Mutating an antibody Fv against a DUF2093 domain-containing protein

The target is a DUF2093 domain-containing protein from Alphaproteobacteria.

Target sequence: MNDTPILHGQAAELIYDDGQFHVRTAGTHVLCAVTGRPISLTELKYWSVERQEPYATAAIGLKRMQELSAARKREG

Starting Fv, numbered sequentially along each chain: VH: EVKLLESGPGLVAPSESLSITCTISGFSLTDYVISWIRQPPGKGLEWLGVIYDDGYPLFNSLFKSRLSITRDNSKSQVFLEMDSLQTDDTAMYYCAKSETRQKIAYWGQGTSVTVSS VL: EIVMTQSPKFMSTSIGDRVNITCKATQNVRNRLTWYQQKPGQSPQALIFLASNRVTGVPARFTGSGSGTDFTLTINNVKSEDLADYFCLQNLFPEYTFGSGTKLEIK

All structures and outcomes here are computed predictions, not laboratory measurements.

Problem: Heavy-chain Tyr52 lies against target residues Thr35 to Pro38 and hydrogen-bonds to the Gly36 backbone. Heavy-chain Thr100 grazes target Val34, and light-chain Pro94 contacts target Leu31. Do heavy-chain Y52E and T100I with light-chain P94V damage the interface?

Solution: Yes, predicted binding suffers, and the mutant has no reliable pose. Glutamate probably cannot replace the ring's broad contact, though any of the three mutations could contribute.

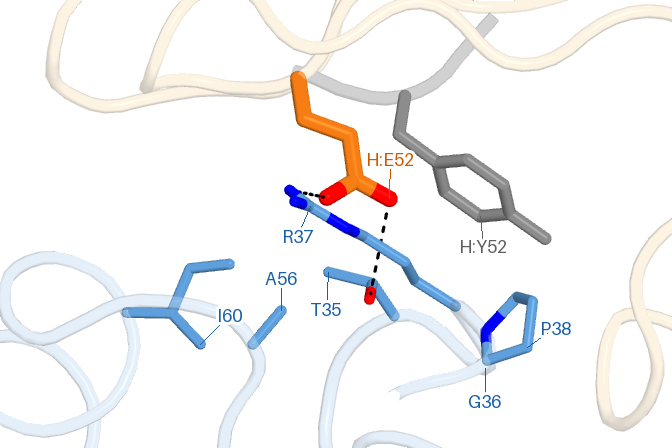
Heavy-chain Y52E beside target Thr35 to Pro38, with the old side chain gray, the new one orange and target residues blue. Dashes in these pictures mark polar contacts in a single prediction; the text follows the consensus of the predictions, so the two can differ.

Problem: Heavy-chain Tyr56 rests on target Arg37 and Pro38, while light-chain Phe93 has no stable contact. Is the mutant with heavy-chain Y56E and light-chain F93Q a poorer binder than the starting design?

Solution: Yes, it is predicted to be poorer. Its placement is uncertain, so contacts cannot show why.

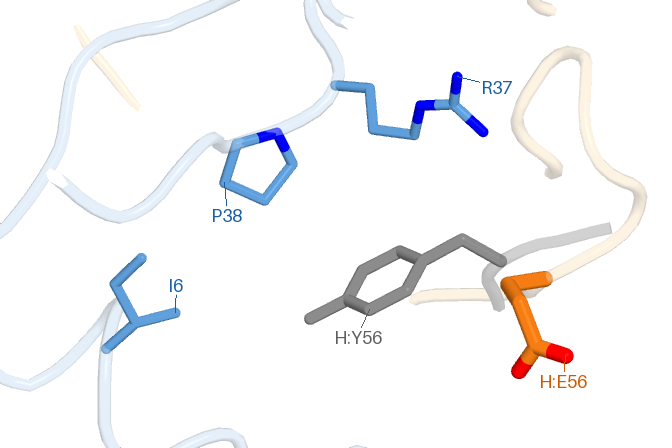
Heavy-chain Y56E near target Arg37 and Pro38.

Problem: Heavy-chain Asp31 and Asp54 form salt bridges with target Lys63 and Arg37, respectively, and heavy-chain Asp53 touches target Ile60. Is combining heavy-chain D31E, D53E and D54N harmful or helpful?

Solution: Harmful, by prediction, and no dependable pose emerges. Asparagine lacks the charge to pair with target Arg37, and the longer glutamates may fit less well.

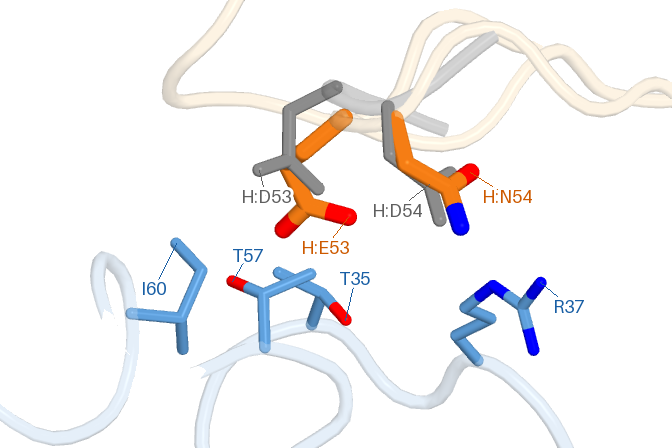
Heavy-chain D54N and D53E laid onto the earlier pose, near target Arg37 and Ile60.

Problem: Light-chain Arg32 makes no lasting contact, and light-chain Pro94 sits against target Leu31. Do light-chain R32Y and P94V weaken the interface?

Solution: Yes, binding is expected to suffer. The complex is too uncertain to reveal a cause.

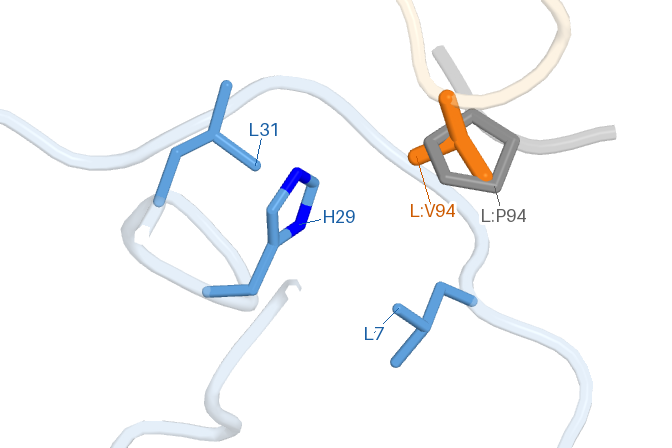
Light-chain P94V near target Leu7, His29 and Leu31.

Problem: Heavy-chain Tyr56 covers target Arg37 and Pro38, whereas light-chain Arg32 and Phe93 hold nothing steadily. Does heavy-chain Y56E with light-chain R32Y and F93Q make a poorer binder?

Solution: No, a better predicted binder, and all three mutations carry forward. The pose shifts, and light-chain Gln93 hydrogen-bonds to the target Ala11 backbone. Heavy-chain Asp53 pairs with target Arg37, and heavy-chain Arg101 reaches target Leu31 and the Ala33 backbone. The other two mutations fared worse without R32Y, so it makes the difference in this combination. Contacts do not explain how, since light-chain Tyr32, like heavy-chain Glu56, has no stable partner.

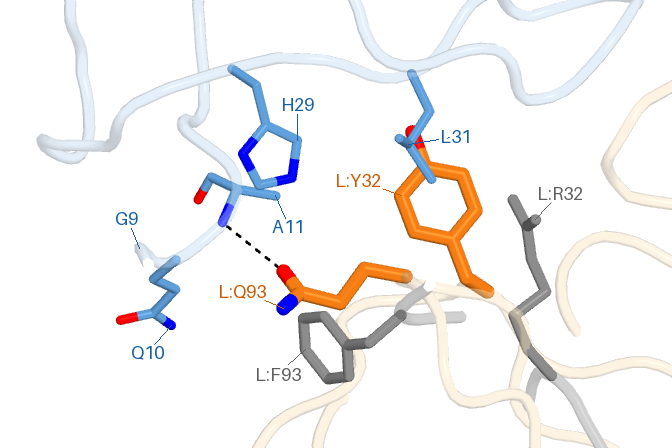
Light-chain F93Q and R32Y near target Gly9, Ala11 and Leu31.

Problem: Light-chain Arg30 forms a salt bridge with target Glu13, light-chain Asn91 has no regular contact, and light-chain Leu92 brushes target Leu31. Are light-chain R30L, N91S and L92A together harmful or helpful?

Solution: Helpful, the prediction says, and this becomes the best design so far. Light-chain Leu30 gives up the salt bridge but packs against target Ala11, Glu13 and Thr25. Light-chain Ser91 grazes target Leu31, and the light-chain Ala92 backbone hydrogen-bonds to target His29. Smaller side chains may let the light chain settle closer, as its Tyr32 now meets target Leu31.

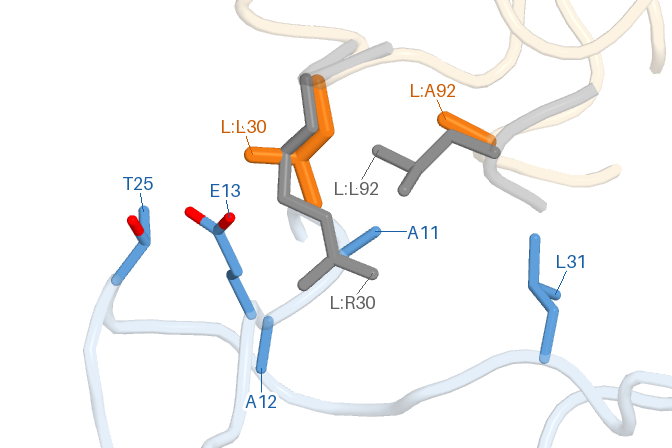
Light-chain R30L and L92A near target Ala11, Glu13, Thr25 and Leu31, with the old binder laid onto the new pose.

Problem: Heavy-chain Thr100 now contacts target Arg64, and light-chain Pro94 lies on target Leu7 and Pro38. Do heavy-chain T100P and light-chain P94V damage the interface?

Solution: Yes, modelled binding declines. Light-chain Val94 keeps both partners, while heavy-chain Pro100 meets target Val34 instead of Arg64. Heavy-chain contacts with target Met1 and Asn2 disappear, which may account for the decline.

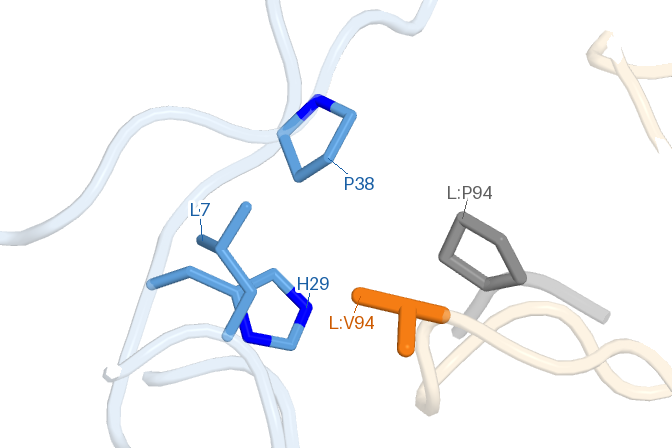
Light-chain P94V near target Leu7, His29 and Pro38.

Problem: Heavy-chain Ser98 has no steady partner, and light-chain Pro94 touches target Leu7 and Pro38. Is the mutant with heavy-chain S98N and light-chain P94V a poorer binder than the best design so far?

Solution: No, it is predicted to be far better, and both mutations are kept. Light-chain Val94 adds target Leu31 to its partners, and its branched side chain plausibly suits this nonpolar patch. Heavy-chain Pro57 gains a backbone hydrogen bond with target Met1. Heavy-chain Asn98 has no steady contact but might shape its loop. P94V also appeared in poorer mutants, so it cannot take the credit alone.

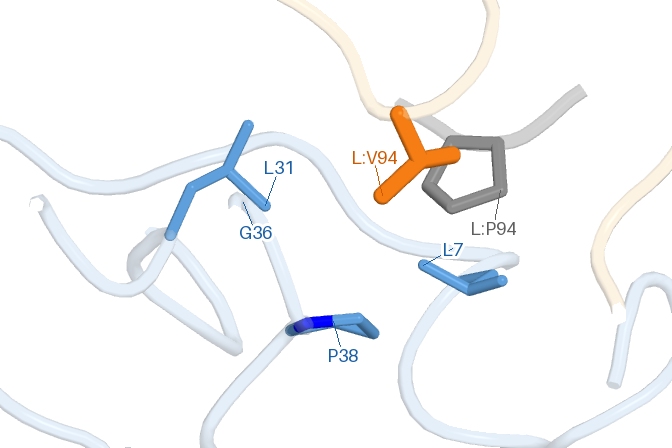
Light-chain P94V among target Leu7, Leu31 and Pro38.

Problem: Heavy-chain Tyr32 packs against target Lys63 and hydrogen-bonds to Glu67. Heavy-chain Leu58 contacts target Met1, and heavy-chain Thr100 skims target Ala33, Val34 and Arg64. Are heavy-chain Y32N, L58A and T100P harmful or helpful?

Solution: Harmful, as computed. Heavy-chain Asn32 loses both partners, heavy-chain Ala58 only brushes target Thr4, and heavy-chain Pro100 rests on target Val34. The pose shifts, bringing heavy-chain Arg101 near target Arg51 and Arg64. Lost packing and repulsion between positive charges may both contribute.

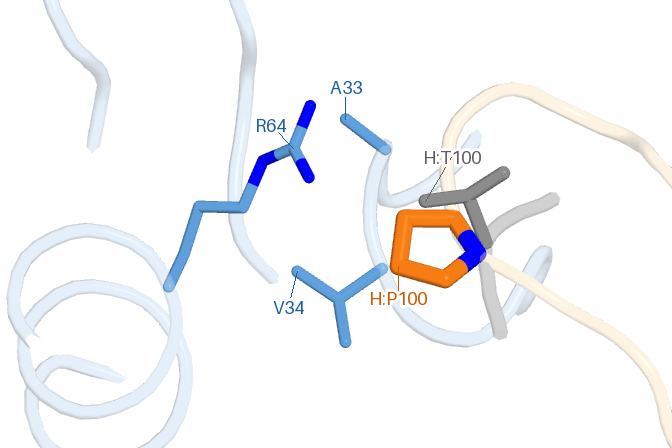
Heavy-chain T100P near target Ala33, Val34 and Arg64.

Problem: Heavy-chain Tyr32 holds target Lys63 and Glu67, heavy-chain Tyr52 contacts target Met1, Gly36 and Arg37, and light-chain Ala92 grazes target Leu31. Do heavy-chain Y32L and Y52L with light-chain A92V hurt the interface?

Solution: Yes, predicted binding suffers greatly, with no trustworthy pose. Leucine offers neither a flat ring nor a hydroxyl, so both tyrosine sites probably lose their fit.

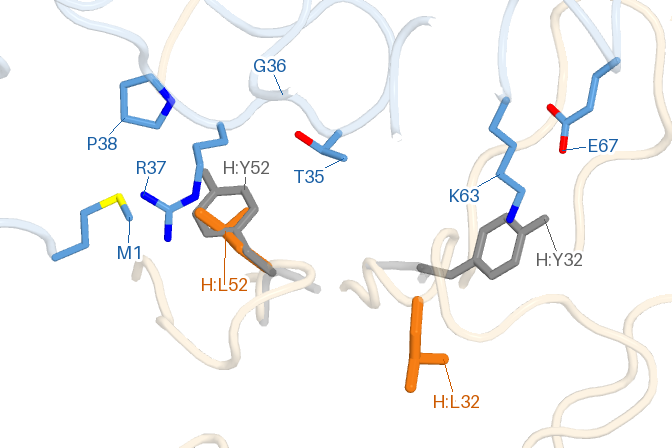
Heavy-chain Y52L and Y32L laid onto the earlier pose, near target Gly36, Arg37, Lys63 and Glu67.

Problem: Heavy-chain Tyr32 engages target Lys63 and Glu67, and heavy-chain Pro57 bonds backbone to backbone with target Met1. Light-chain Val94 touches target Leu7, Leu31 and Pro38. Do heavy-chain Y32N and P57T with light-chain V94P give a poorer binder?

Solution: Yes, a much poorer one in the prediction. Heavy-chain Asn32 hydrogen-bonds to target Lys63 but misses Glu67, and heavy-chain Thr57 loses the backbone bond, merely brushing target Asn2. Light-chain Pro94 keeps all three partners, so the heavy-chain losses seem the likelier cause.

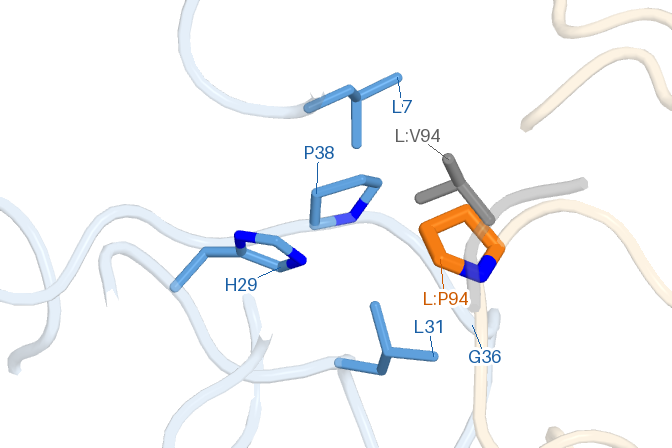
Light-chain V94P among target Leu7, Leu31 and Pro38.

Problem: Heavy-chain Tyr32 spans target Lys63 and Glu67, and heavy-chain Tyr52 lies on target Met1, Gly36 and Arg37. Are heavy-chain Y32Q and Y52R harmful or helpful?

Solution: Very harmful, by prediction, leaving the pose unresolved. Both rings are gone, and the new arginine may be repelled by target Arg37.

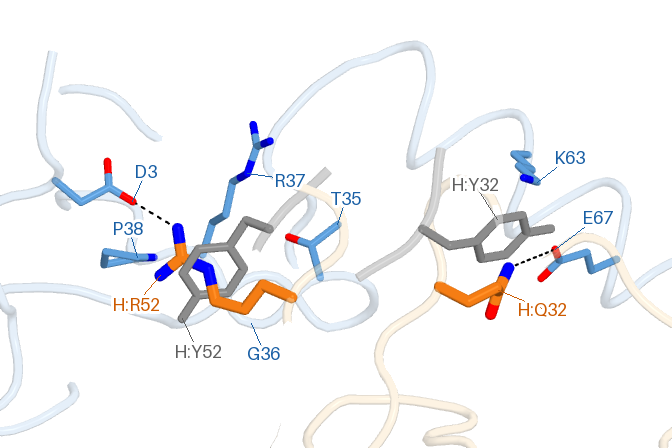
Heavy-chain Y52R and Y32Q near target Gly36, Arg37, Lys63 and Glu67.

Problem: Heavy-chain Tyr32 meets target Lys63 and Glu67, heavy-chain Leu58 meets target Met1, and light-chain Val94 meets target Leu7, Leu31 and Pro38. Do heavy-chain Y32I and L58P with light-chain V94P damage the interface?

Solution: Yes, expected binding falls sharply, and no credible pose is found. Isoleucine cannot hydrogen-bond to target Glu67, and proline at heavy-chain position 58 may distort the backbone beside target Met1.

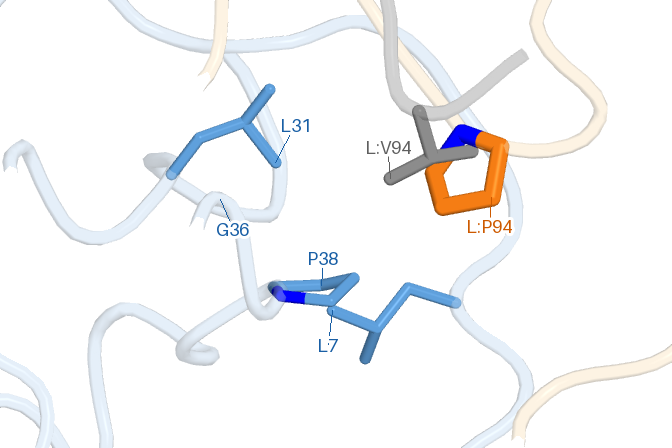
Light-chain V94P near target Leu7, Leu31, Gly36 and Pro38.

Problem: Heavy-chain Arg101 packs against target Leu31, Ala33 and Gly36 and makes backbone hydrogen bonds with Ala33 and Val34. Heavy-chain Thr100 skims target Ala33, Val34 and Arg64, and light-chain Glu95 grazes target Asn2. Do heavy-chain T100P and R101L with light-chain E95P make a poorer binder?

Solution: No, a roughly equivalent predicted binder, and the mutations are not kept. Heavy-chain Leu101 retains the backbone bond to target Ala33, heavy-chain Pro100 contacts target Val34, and light-chain Pro95 has no stable partner. New packing by heavy-chain Leu58 on target Leu7 and Pro38, and by heavy-chain Gln102 on target Leu31, may offset the losses, which include the hydrogen bond to target Glu67.

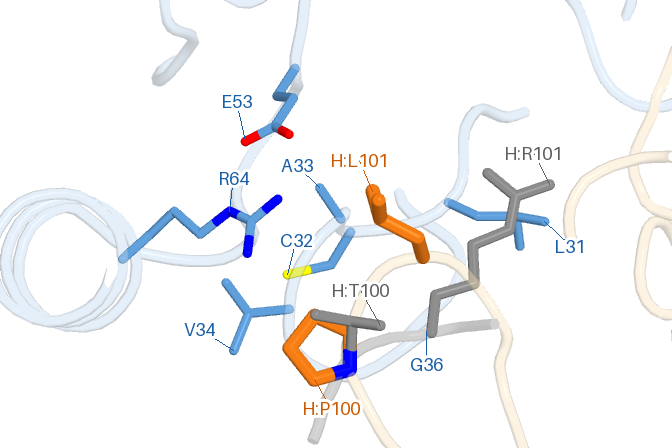
Heavy-chain R101L and T100P near target Leu31, Ala33, Val34 and Arg64.

Problem: Heavy-chain Tyr52 rests on target Met1, Gly36 and Arg37, and light-chain Leu30 on target Glu13. Are heavy-chain Y52F and light-chain L30V harmful or helpful?

Solution: Strongly harmful, as modelled. Yet heavy-chain Phe52 keeps its partners and adds target Thr35 and Pro38, and light-chain Val30 still touches target Glu13. Light-chain Val94 loses target Pro38, but the contacts hardly explain so large a drop. Either the missing hydroxyl or the shorter valine could matter.

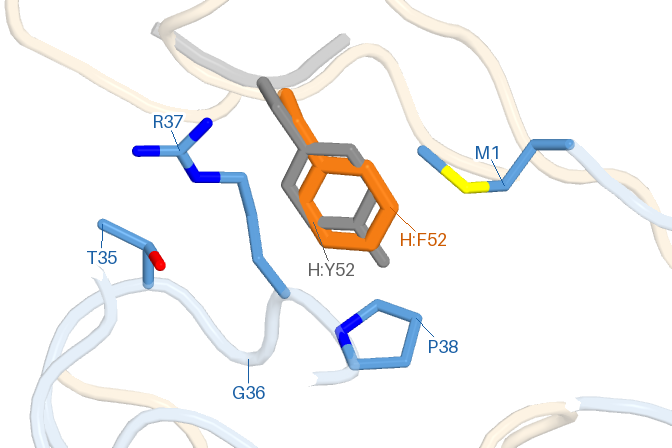
Heavy-chain Y52F beside target Met1 and Thr35 to Pro38.

The best design overall carries heavy-chain Y56E and S98N with light-chain R30L, R32Y, N91S, L92A, F93Q and P94V. It is predicted to bind far better than the starting design, with a confidently modelled interface.

Final sequence: VH: EVKLLESGPGLVAPSESLSITCTISGFSLTDYVISWIRQPPGKGLEWLGVIYDDGEPLFNSLFKSRLSITRDNSKSQVFLEMDSLQTDDTAMYYCAKNETRQKIAYWGQGTSVTVSS VL: EIVMTQSPKFMSTSIGDRVNITCKATQNVLNYLTWYQQKPGQSPQALIFLASNRVTGVPARFTGSGSGTDFTLTINNVKSEDLADYFCLQSAQVEYTFGSGTKLEIK

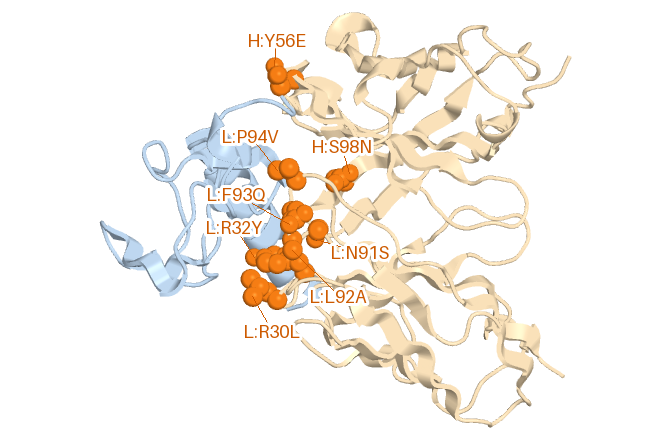
The final complex, with the target pale blue, the binder pale orange and side chains that differ from the start as orange spheres.

The predictions favor tyrosine at heavy-chain position 32, against target Lys63 and Glu67, and at heavy-chain position 52, against target Met1, Gly36 and Arg37. Every mutant replacing either fared worse, although always alongside other mutations. They also favor acidic heavy-chain Asp54 beside target Arg37, and nonpolar light-chain Val94 on target Leu7, Leu31 and Pro38, with light-chain Leu30 against target Glu13.

Backbone bonds appear to matter too. Heavy-chain residues 56 to 59 hold target Met1 and Asn2, supported by heavy-chain Lys64 pairing with target Asp3. Heavy-chain position 101 bonds to the target Ala33 backbone with either arginine or leucine. The predictions argue against removing the two tyrosines, disturbing heavy-chain Pro57 and Leu58, or bringing positive charge near the target's arginines. Mutations are best judged in combination, since the same one can appear in both a gain and a loss.